# Reading a Binder Interface: Cupin Domain-Containing Protein

The target is a cupin domain-containing protein from Bacteroidota.

Target sequence: MKPYYIIVFLFLFSACKTVQTLPDPLEAGWEGKKVCEVLHETKKQRVLKCTFPPNVGHQKHYHKPHFGYTLAGSTFQITDAKGTRTIPVTTGVTWSKDEISEHEVLNVGDSTSVYLIVEPK

Starting binder sequence: SDDDDDDSEEKMKKFAEYFNPTVFNIIVREVKKVNGEDDEDDEEVAKRVMKQMKKAMKNTDDDFDA

In silico complex, binder last:
């Protein structure tokens, strides 16, 4: 009989408290493929470009505080802790979030949607 | 006016963290690239981008999340 009960105890303790395993926007993708790319990165900020053809989404991920600019709009289905909603996103619309957030999104529109995300470090 | 100085300065500092000239130029470039506007004058695209960024500064409540 193997004495592996110590290893199991350590795993249980770690698994109990780490919910922060969600990928960030760059690490997260859709069906095993990345949807974001880094356009610019310094010690003070990172700029991502995220591209979503029709029926492509962004699997559940987290955001640090950030600013967003809609380079090309579409219709998006957004799923978070409050549930799922579908919204039109107009080209040129901006947003900002000053807290950590988590969601999954899906482009349910007929056109490719493109977003630029600015993350301060 | 005077009573809101600290709040206005805080918002201006936050905005400046996001919107340095490098980020602004990236947005202008990507707007032209994504919307097929390579032939448009950079100044005209930049005016449009600046309008949208100014709208973001005026919005105190963000009901959009992407």
């Amino acid at each position: 009989m193997k004495p592996y009960y110590i290893i199991v105890f350590l795993f249980l303790f770690s698994a109990c408290k780490t919910v922060q395993t969600l990928p960030d926007p760059l690490e997260a993708g859709w069906e095993g493929k990345k949807v974001c790319e880094v356009l610019h990165e310094t010690k003070k900020q990172r700029v991502l470009k995220c591209t979503f053809p029709p029926n492509v989404g962004h699997q559940k991920h987290y955001h640090k505080p950030h600013f967003g600019y809609t380079l090309a709009g579409s219709t998006f289905q957004i799923t978070d802790a409050k549930g799922t909603r579908t919204i039109p996103v107009t080209t040129g619309v901006t947003w900002s979030k000053d807290e950590i957030s988590e969601h999954e999104v899906l482009n349910v529109g007929d056109s490719t949607s493109v977003y630029l995300i600015v993350e301060p470090k | 006016s005077d009573d809101d100085d600290d709040d206005s300065e805080e918002k201006m500092k936050k905005f400046a963290e996001y919107f340095n000239p490098t980020v602004f130029n990236i947005i202008v470039r990507e707007v032209k690239k994504v919307n097929g506007e390579d032939d448009e004058d950079d100044e005209e695209v930049a005016k449009r981008v600046m309008k949208q960024m100014k709208k973001a500064m005026k919005n105190t409540d963000d009901d959009f999340d992407a």

Structures and outcomes alike are computed by a structure prediction model, and no experiment has confirmed them.

## 1. Positions 53, 64 and 66

Give a verdict on three edits to the starting design: methionine 53 to valine in helix 3, and phenylalanine 64 to valine and alanine 66 to leucine in the C-terminal loop. Tighter, looser or same binding?

Prediction: tighter. All three edits carry forward. Ala66 touched only target Trp95; Leu66 keeps it and adds Phe76, Ile78, Val89, Val105 and Tyr115, probably because its larger nonpolar side chain suits these mostly greasy neighbours. Val64 keeps Ile87 and Trp95, while Val53 only grazes Thr94. The edits came together, so their shares are unknown.

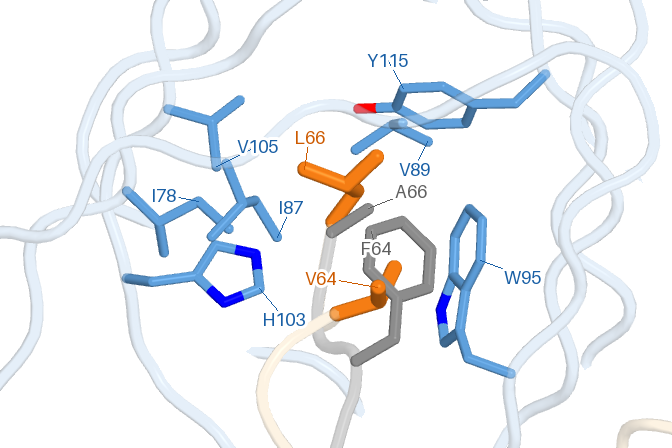
Alanine 66 to leucine and phenylalanine 64 to valine, with old side chains gray, new ones orange, and target residues including Trp95, Val105 and Tyr115 blue. Each close-up shows one of several predicted models, with close polar atoms joined by dashes; the text goes by what most predictions agree on, which may be fewer bonds.

## 2. Positions 18 and 52

Does the pair tyrosine 18 to phenylalanine (helix 1) and glutamine 52 to asparagine (helix 3) favour or disfavour binding to the target?

Prediction: it favours binding, and both edits carry forward. Phe18 keeps every contact Tyr18 had, with target His66, Phe67, Val118 and Pro120. The lost hydroxyl had no listed partner, so a purely nonpolar ring plausibly suits this patch. Asn52 still touches Tyr69 and Gly92 and gains a hydrogen bond to Tyr69. Neither edit can be credited alone.

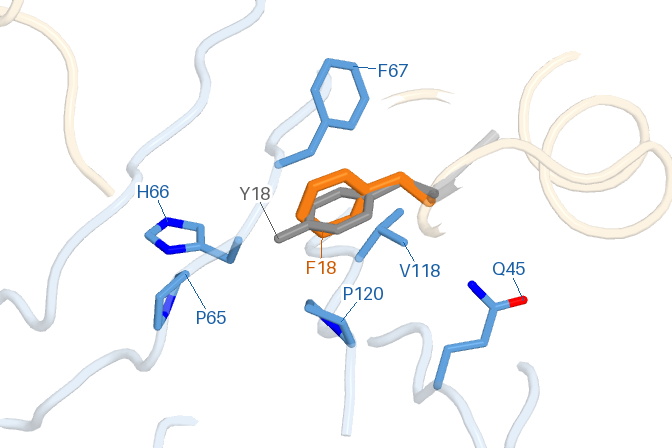
Close-up of tyrosine 18 to phenylalanine, with target residues including His66, Phe67 and Pro120.

## 3. Positions 53 and 62

What is the impact on binding strength of valine 53 to isoleucine (helix 3) with aspartate 62 to serine (C-terminal loop)?

Prediction: binding strength is essentially unaffected, and the running best stands. Ile53 touches the same target residues as Val53, Phe67 and Tyr69. Residue 62 bonds to target Lys97 through its backbone, which presumably explains why serine keeps that link. A salt bridge from binder Lys14 to target Asp98 disappears without visible cost.

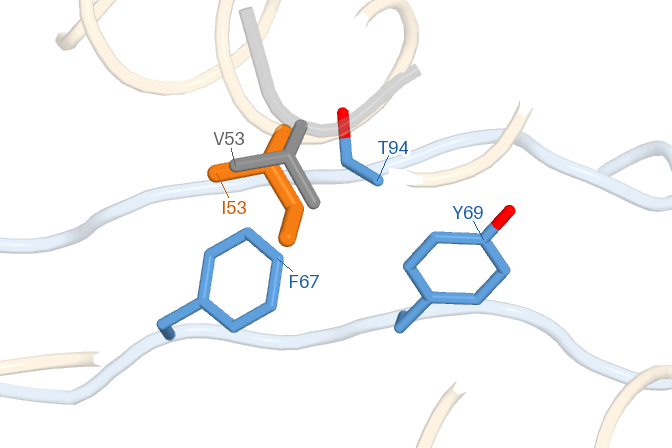
Close-up of valine 53 to isoleucine, with target Phe67, Tyr69 and Thr94.

## 4. Positions 30 and 63

Give a verdict on glutamate 30 to valine (helix 2) with aspartate 63 to glutamate (C-terminal loop): tighter, looser or same binding?

Prediction: much looser, so neither edit is kept. Glu30 formed a salt bridge with target Lys49 and touched Leu39, Leu71 and Leu116; Val30 retains only Leu71. An uncharged side chain cannot pair with Lys49, a likely part of the loss. Glu63 keeps its backbone hydrogen bond to Arg85, though its share remains untested here.

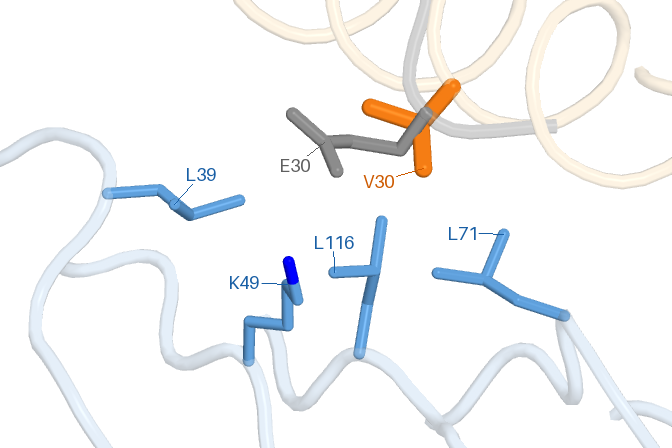
Close-up of glutamate 30 to valine, with target Leu39, Lys49, Leu71 and Leu116.

## 5. Positions 30, 52 and 56

Comment on whether glutamate 30 to aspartate (helix 2), asparagine 52 to glycine and alanine 56 to glutamate (both helix 3) together favour or disfavour binding.

Prediction: they disfavour binding, and the running best is unchanged. Asp30 keeps the salt bridge to target Lys49 but, probably being too short, loses Leu39 and Leu116. Gly52 has no side chain to bond with Tyr69. Glu56 still meets Thr94 and Trp95 but leaves Phe67. The three effects cannot be separated.

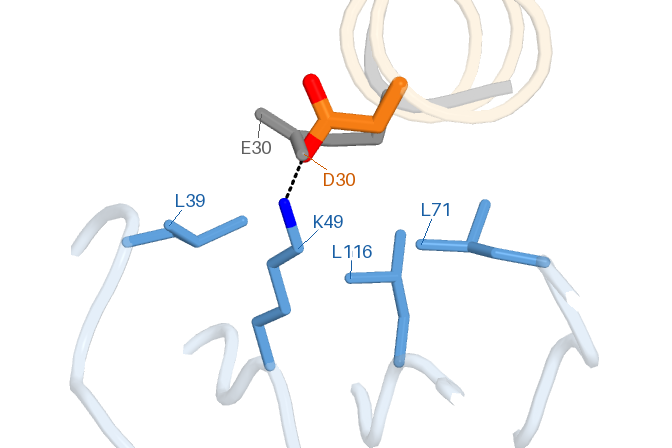
Close-up of glutamate 30 to aspartate, with target Leu39, Lys49, Leu71 and Leu116.

## 6. Positions 56 and 60

Identify the impact of alanine 56 to glycine (helix 3) and threonine 60 to proline (the loop after it) on binding strength.

Prediction: binding strength increases, and both edits carry forward. The contacts do not explain why. Gly56 gives up target Phe67 and Trp95 and only brushes Thr94, while residue 60 has no steady target contact before or after. Elsewhere, Ile26 reaches Val47, but Phe18 loses Val118 and its backbone bond to Gln45.

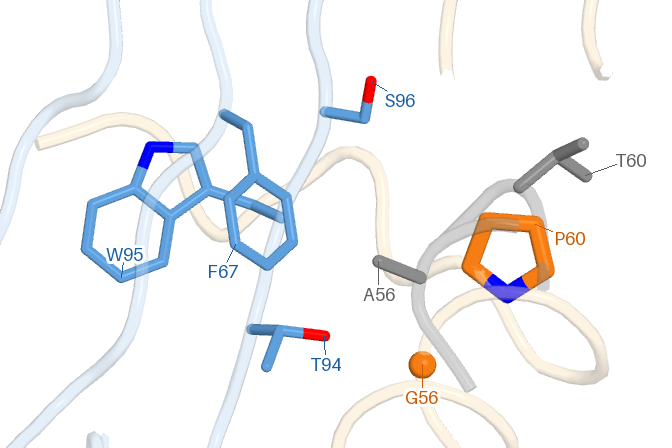
Close-up of alanine 56 to glycine and threonine 60 to proline, with target Phe67, Thr94, Trp95 and Ser96.

## 7. Positions 3 and 17

Give a verdict on aspartate 3 to serine and glutamate 17 to glutamine, both in helix 1: tighter, looser or same binding?

Prediction: about the same, so the running best stays. Residue 3 touches nothing on the target in either form. Glu17 has no steady contact, whereas Gln17 rests against target Pro120. That extra contact brings no visible gain, perhaps because a polar side chain offers little to a nonpolar proline.

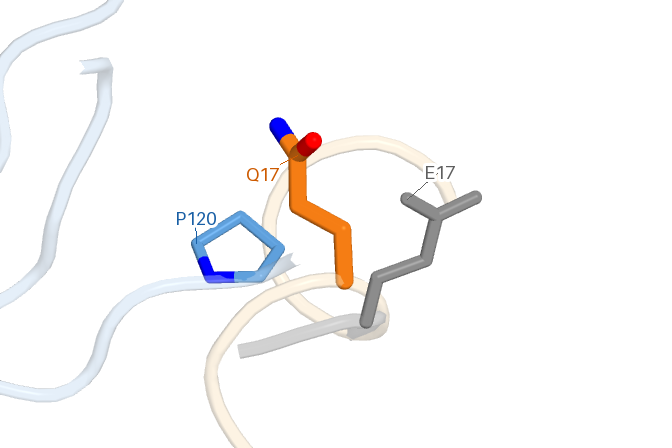
Close-up of glutamate 17 to glutamine, with target Pro120.

## 8. Positions 33 and 35

Do lysine 33 to glutamate and asparagine 35 to glutamine, both in helix 2, favour or disfavour binding?

Prediction: they disfavour binding, and neither is kept. Glu33 puts a negative charge near target Lys49 in place of a positive one, yet its contact stays marginal. Gln35 keeps its side-chain hydrogen bond to the backbone of Leu71. Elsewhere, Asp63 loses its salt bridge to Arg85. These contacts do not settle which edit is responsible.

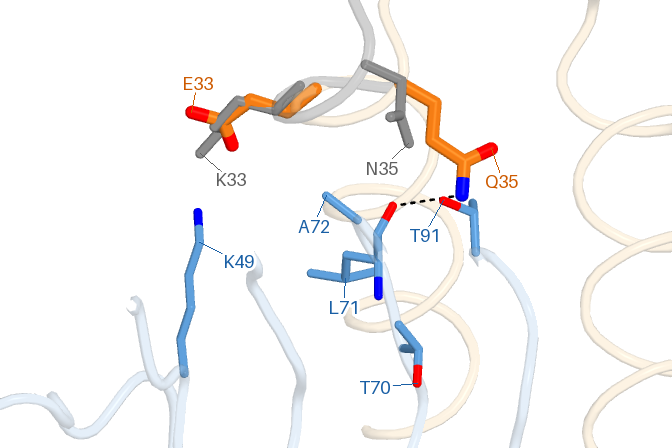
Close-up of asparagine 35 to glutamine and lysine 33 to glutamate, with target residues including Lys49 and Leu71.

## 9. Positions 17 and 62

What is the impact on binding strength of glutamate 17 to glutamine (helix 1) with aspartate 62 to serine (C-terminal loop)?

Prediction: binding strength is about unchanged, and the running best remains. Gln17 makes only a marginal contact with target Pro120. Ser62 holds the same backbone hydrogen bond to Lys97 as Asp62 did, so the aspartate's charge seems dispensable there.

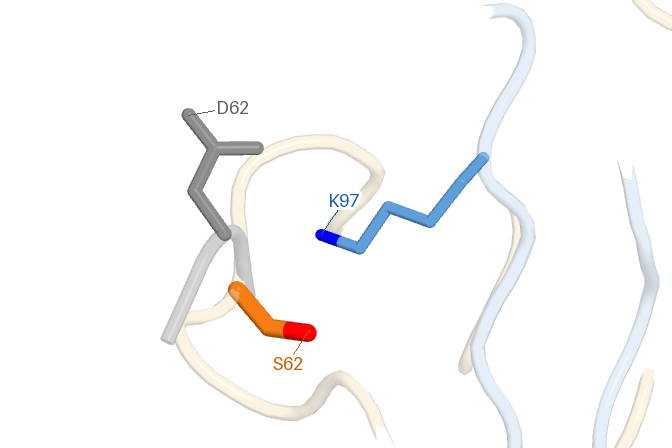
Close-up of aspartate 62 to serine, with target Lys97.

## 10. Positions 19, 29 and 31

Give a verdict on phenylalanine 19 to asparagine (the loop after helix 1), arginine 29 to tyrosine and valine 31 to alanine (both helix 2): tighter, looser or same binding?

Prediction: looser, and none is kept. Asn19 still touches target Phe67, but without an aromatic ring. Tyr29 loses a faint contact with Leu39. Ala31 no longer reaches Tyr69, probably because it is smaller than valine. Any of the three could contribute.

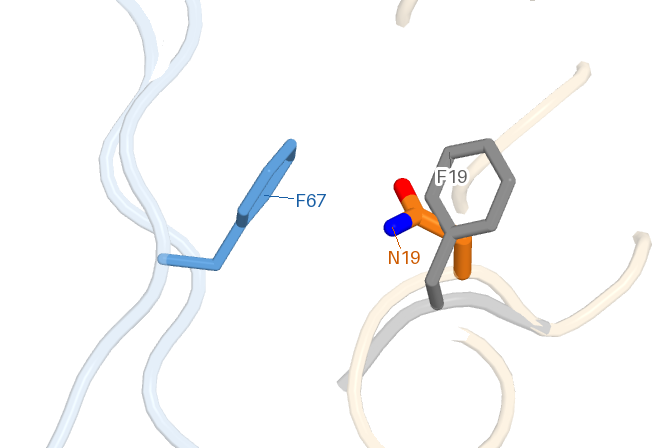
Close-up of phenylalanine 19 to asparagine, with target Phe67.

## 11. Positions 56 and 62

Comment on whether glycine 56 to arginine (helix 3) and aspartate 62 to arginine (C-terminal loop) favour or disfavour binding.

Prediction: they disfavour binding, and the running best stands. Arg56 actually gains contacts with target Thr94 and Trp95 and a hydrogen bond to Ser96. Arg62 keeps the backbone bond to Lys97 but brings a positive charge near that lysine, a possible source of repulsion. Asp63 also loses its salt bridge to Arg85.

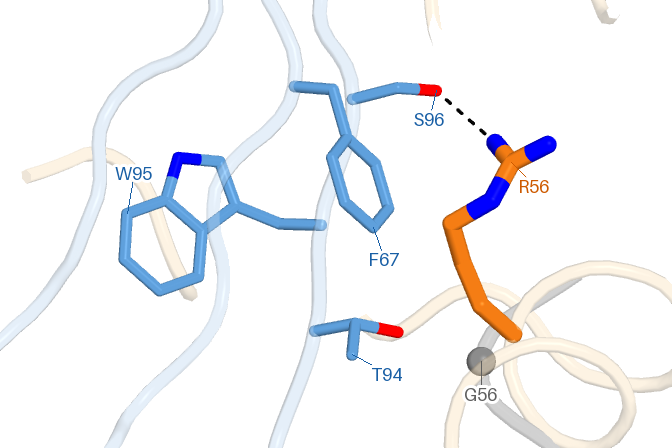
Close-up of glycine 56 to arginine, with target Phe67, Thr94, Trp95 and Ser96.

## 12. Positions 17, 23 and 53

Identify the impact of glutamate 17 to arginine (helix 1), valine 23 to arginine (helix 2) and valine 53 to leucine (helix 3) on binding strength.

Prediction: binding strength decreases, and no edit carries forward. Arg23 gains a hydrogen bond to target Gln45, but sets a charge beside Val118, where nonpolar Val23 sat; that may be unfavourable. Leu53 adds Phe67 to Tyr69, and Arg17 touches nothing. Asn20 loses its bond to Gln45. The blame cannot be divided.

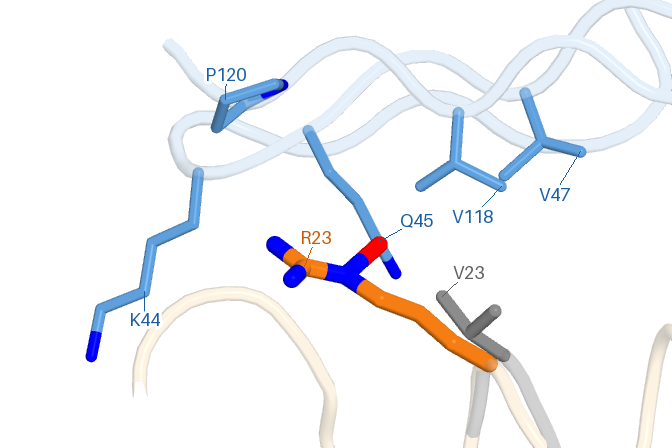
Close-up of valine 23 to arginine, with target residues including Gln45, Val47 and Val118.

## 13. Positions 15 and 53

Give a verdict on phenylalanine 15 to tyrosine (helix 1) with valine 53 to isoleucine (helix 3): tighter, looser or same binding?

Prediction: about the same, so the running best is unchanged. Tyr15 keeps target Phe67, as expected of another aromatic ring, and adds Ser96. Ile53 keeps Tyr69 and adds Phe67. Small losses elsewhere, Phe18 from Pro65 and Ile26 from Val47, accompany these gains.

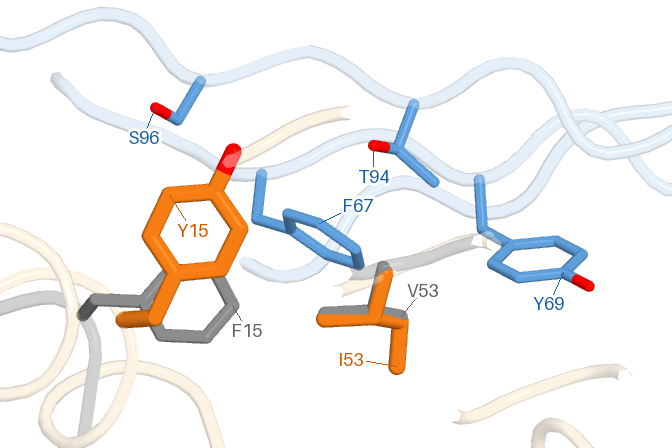
Close-up of valine 53 to isoleucine and phenylalanine 15 to tyrosine, with target Phe67, Tyr69, Thr94 and Ser96.

## 14. Positions 61 and 66

Do aspartate 61 to threonine and leucine 66 to tyrosine, both in the C-terminal loop, favour or disfavour binding?

Prediction: they disfavour binding, and neither is kept. Tyr66 touches the same nonpolar and aromatic target residues as Leu66, but its backbone loses hydrogen bonds to His103 and Tyr115 while gaining one to His61. Tyrosine's extra bulk may disturb the fit. Thr61 gains a backbone bond to Lys97, while Val64 loses its own.

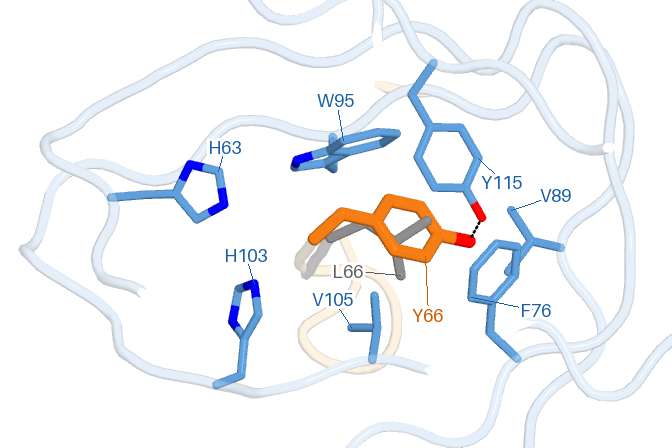
Close-up of leucine 66 to tyrosine, with target residues including His63, Trp95, His103 and Tyr115.

## 15. Positions 63 and 66

What is the impact on binding strength of aspartate 63 to glutamate with leucine 66 to phenylalanine, both in the C-terminal loop?

Prediction: binding strength decreases, and the running best stays. Glu63 keeps both its salt bridge and its backbone bond to target Arg85. Phe66 loses Ile78 and the backbone bonds to His103 and Tyr115, perhaps because its ring is bulkier than leucine. The pairing leaves some doubt.

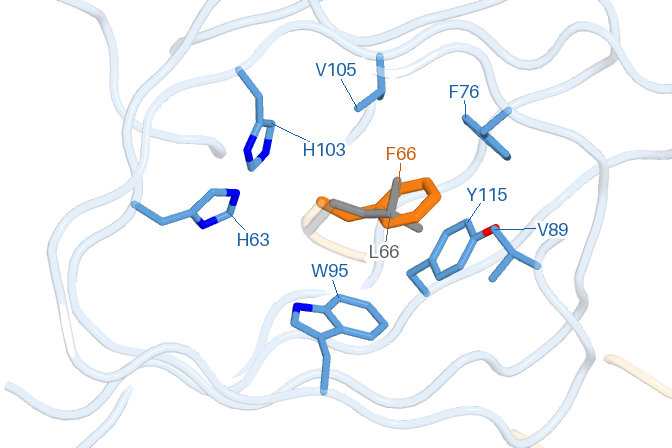
Close-up of leucine 66 to phenylalanine, with target residues including His63, Trp95, His103 and Tyr115.

## 16. Positions 15 and 34

Give a verdict on phenylalanine 15 to methionine (helix 1) with valine 34 to tryptophan (helix 2): tighter, looser or same binding?

Prediction: looser, so neither edit is kept. Met15 loses target Phe67. Trp34 keeps Leu71 and Val114 and adds Ala72, so more contact does not mean a better outcome; its much greater size may strain the fit. Asp63 also loses its salt bridge to Arg85.

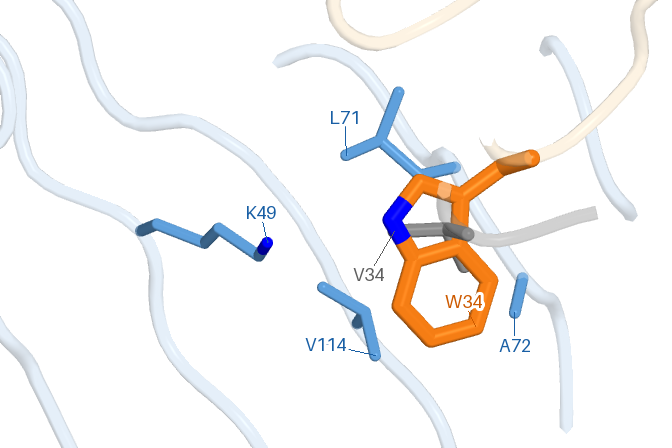
Close-up of valine 34 to tryptophan, with target Lys49, Leu71, Ala72 and Val114.

## 17. Positions 11 and 15

Comment on whether lysine 11 to tyrosine and phenylalanine 15 to valine, both in helix 1, favour or disfavour binding.

Prediction: they do neither, and the running best stands. Residue 11 has no steady target contact in either form. Val15 loses Phe67, probably because it is smaller than phenylalanine, yet the outcome holds. That contact therefore looks dispensable, at least in this pairing.

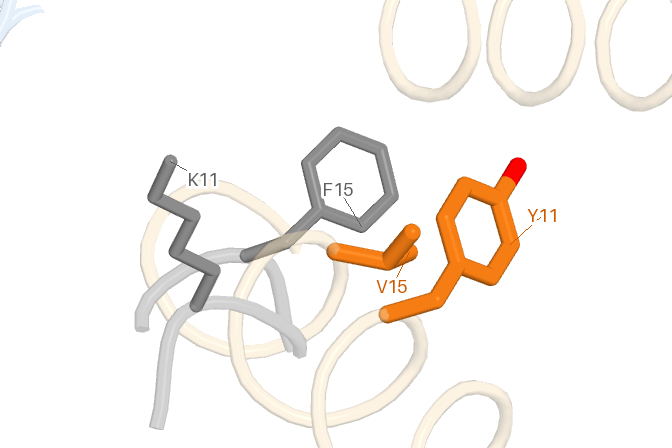
Lysine 11 to tyrosine and phenylalanine 15 to valine, the old binder laid onto the new pose, with no target residue close enough to be drawn.

## 18. Positions 23 and 53

Identify the impact of valine 23 to histidine (helix 2) with valine 53 to threonine (helix 3) on binding strength.

Prediction: binding strength decreases, and neither edit is kept. His23 gains a hydrogen bond to target Gln45 and contact with Val47 while keeping Val118, but a more polar side chain may suit this nonpolar surface less well. Thr53 exchanges Tyr69 for Phe67. Either edit could be responsible.

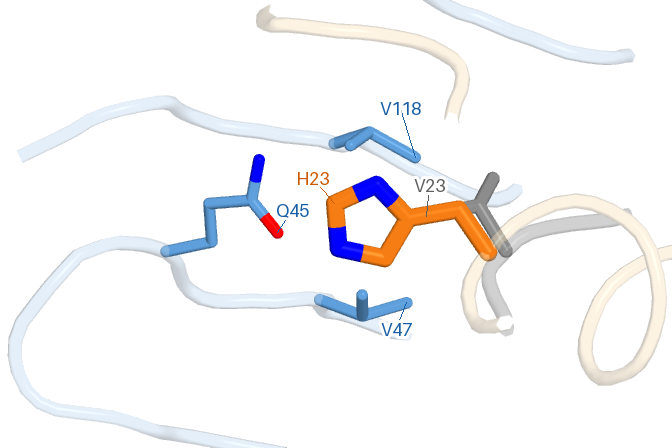
Close-up of valine 23 to histidine, with target Gln45, Val47 and Val118.

## The overall best

The best design is the one reached in design 6, predicted to bind far better than the start. It carries phenylalanine 18, asparagine 52, valine 53, glycine 56, proline 60, valine 64 and leucine 66.

Final binder sequence: SDDDDDDSEEKMKKFAEFFNPTVFNIIVREVKKVNGEDDEDDEEVAKRVMKNVKKGMKNPDDDVDL

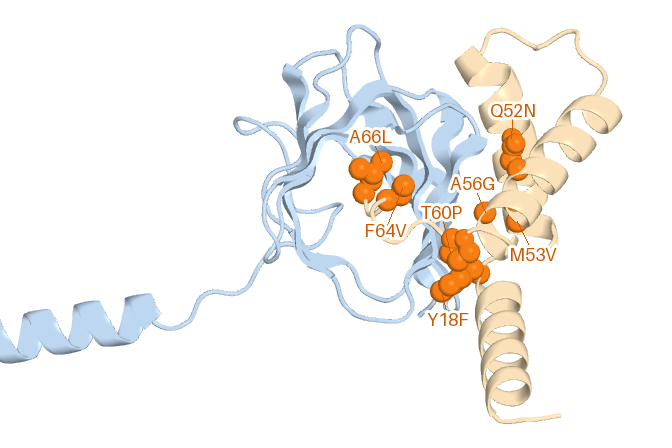
The whole final complex, with the target pale blue, the binder pale orange, and side chains that differ from the start as orange spheres.

## What this target wants from a binder

The predictions favor a medium-sized nonpolar side chain at position 66, amid target Phe76, Ile78, Val89, Trp95, Val105 and Tyr115. Leucine arrived with a gain, while tyrosine and phenylalanine each came with a loss, always alongside other edits. Valine at 64 suits the neighbouring Ile87, Val93 and Trp95.

Position 30 appears to want glutamate: a negative charge for Lys49 and enough length to reach Leu39 and Leu116. Both replacements coincided with worse predictions, valine's far worse. At 63, an acidic residue can pair with Arg85. At 62, serine is tolerated, but arginine near Lys97 is a risk.

Phenylalanine at 18 fits the patch around Phe67 and Pro120. Small nonpolar valines look suitable at 23 and 34; arginine or histidine at 23 and tryptophan at 34 are best avoided, though none was tested alone. Asparagine at 52 can bond to Tyr69. Positions 15, 17 and 53 tolerate some changes. Above all, added contacts do not guarantee a better prediction.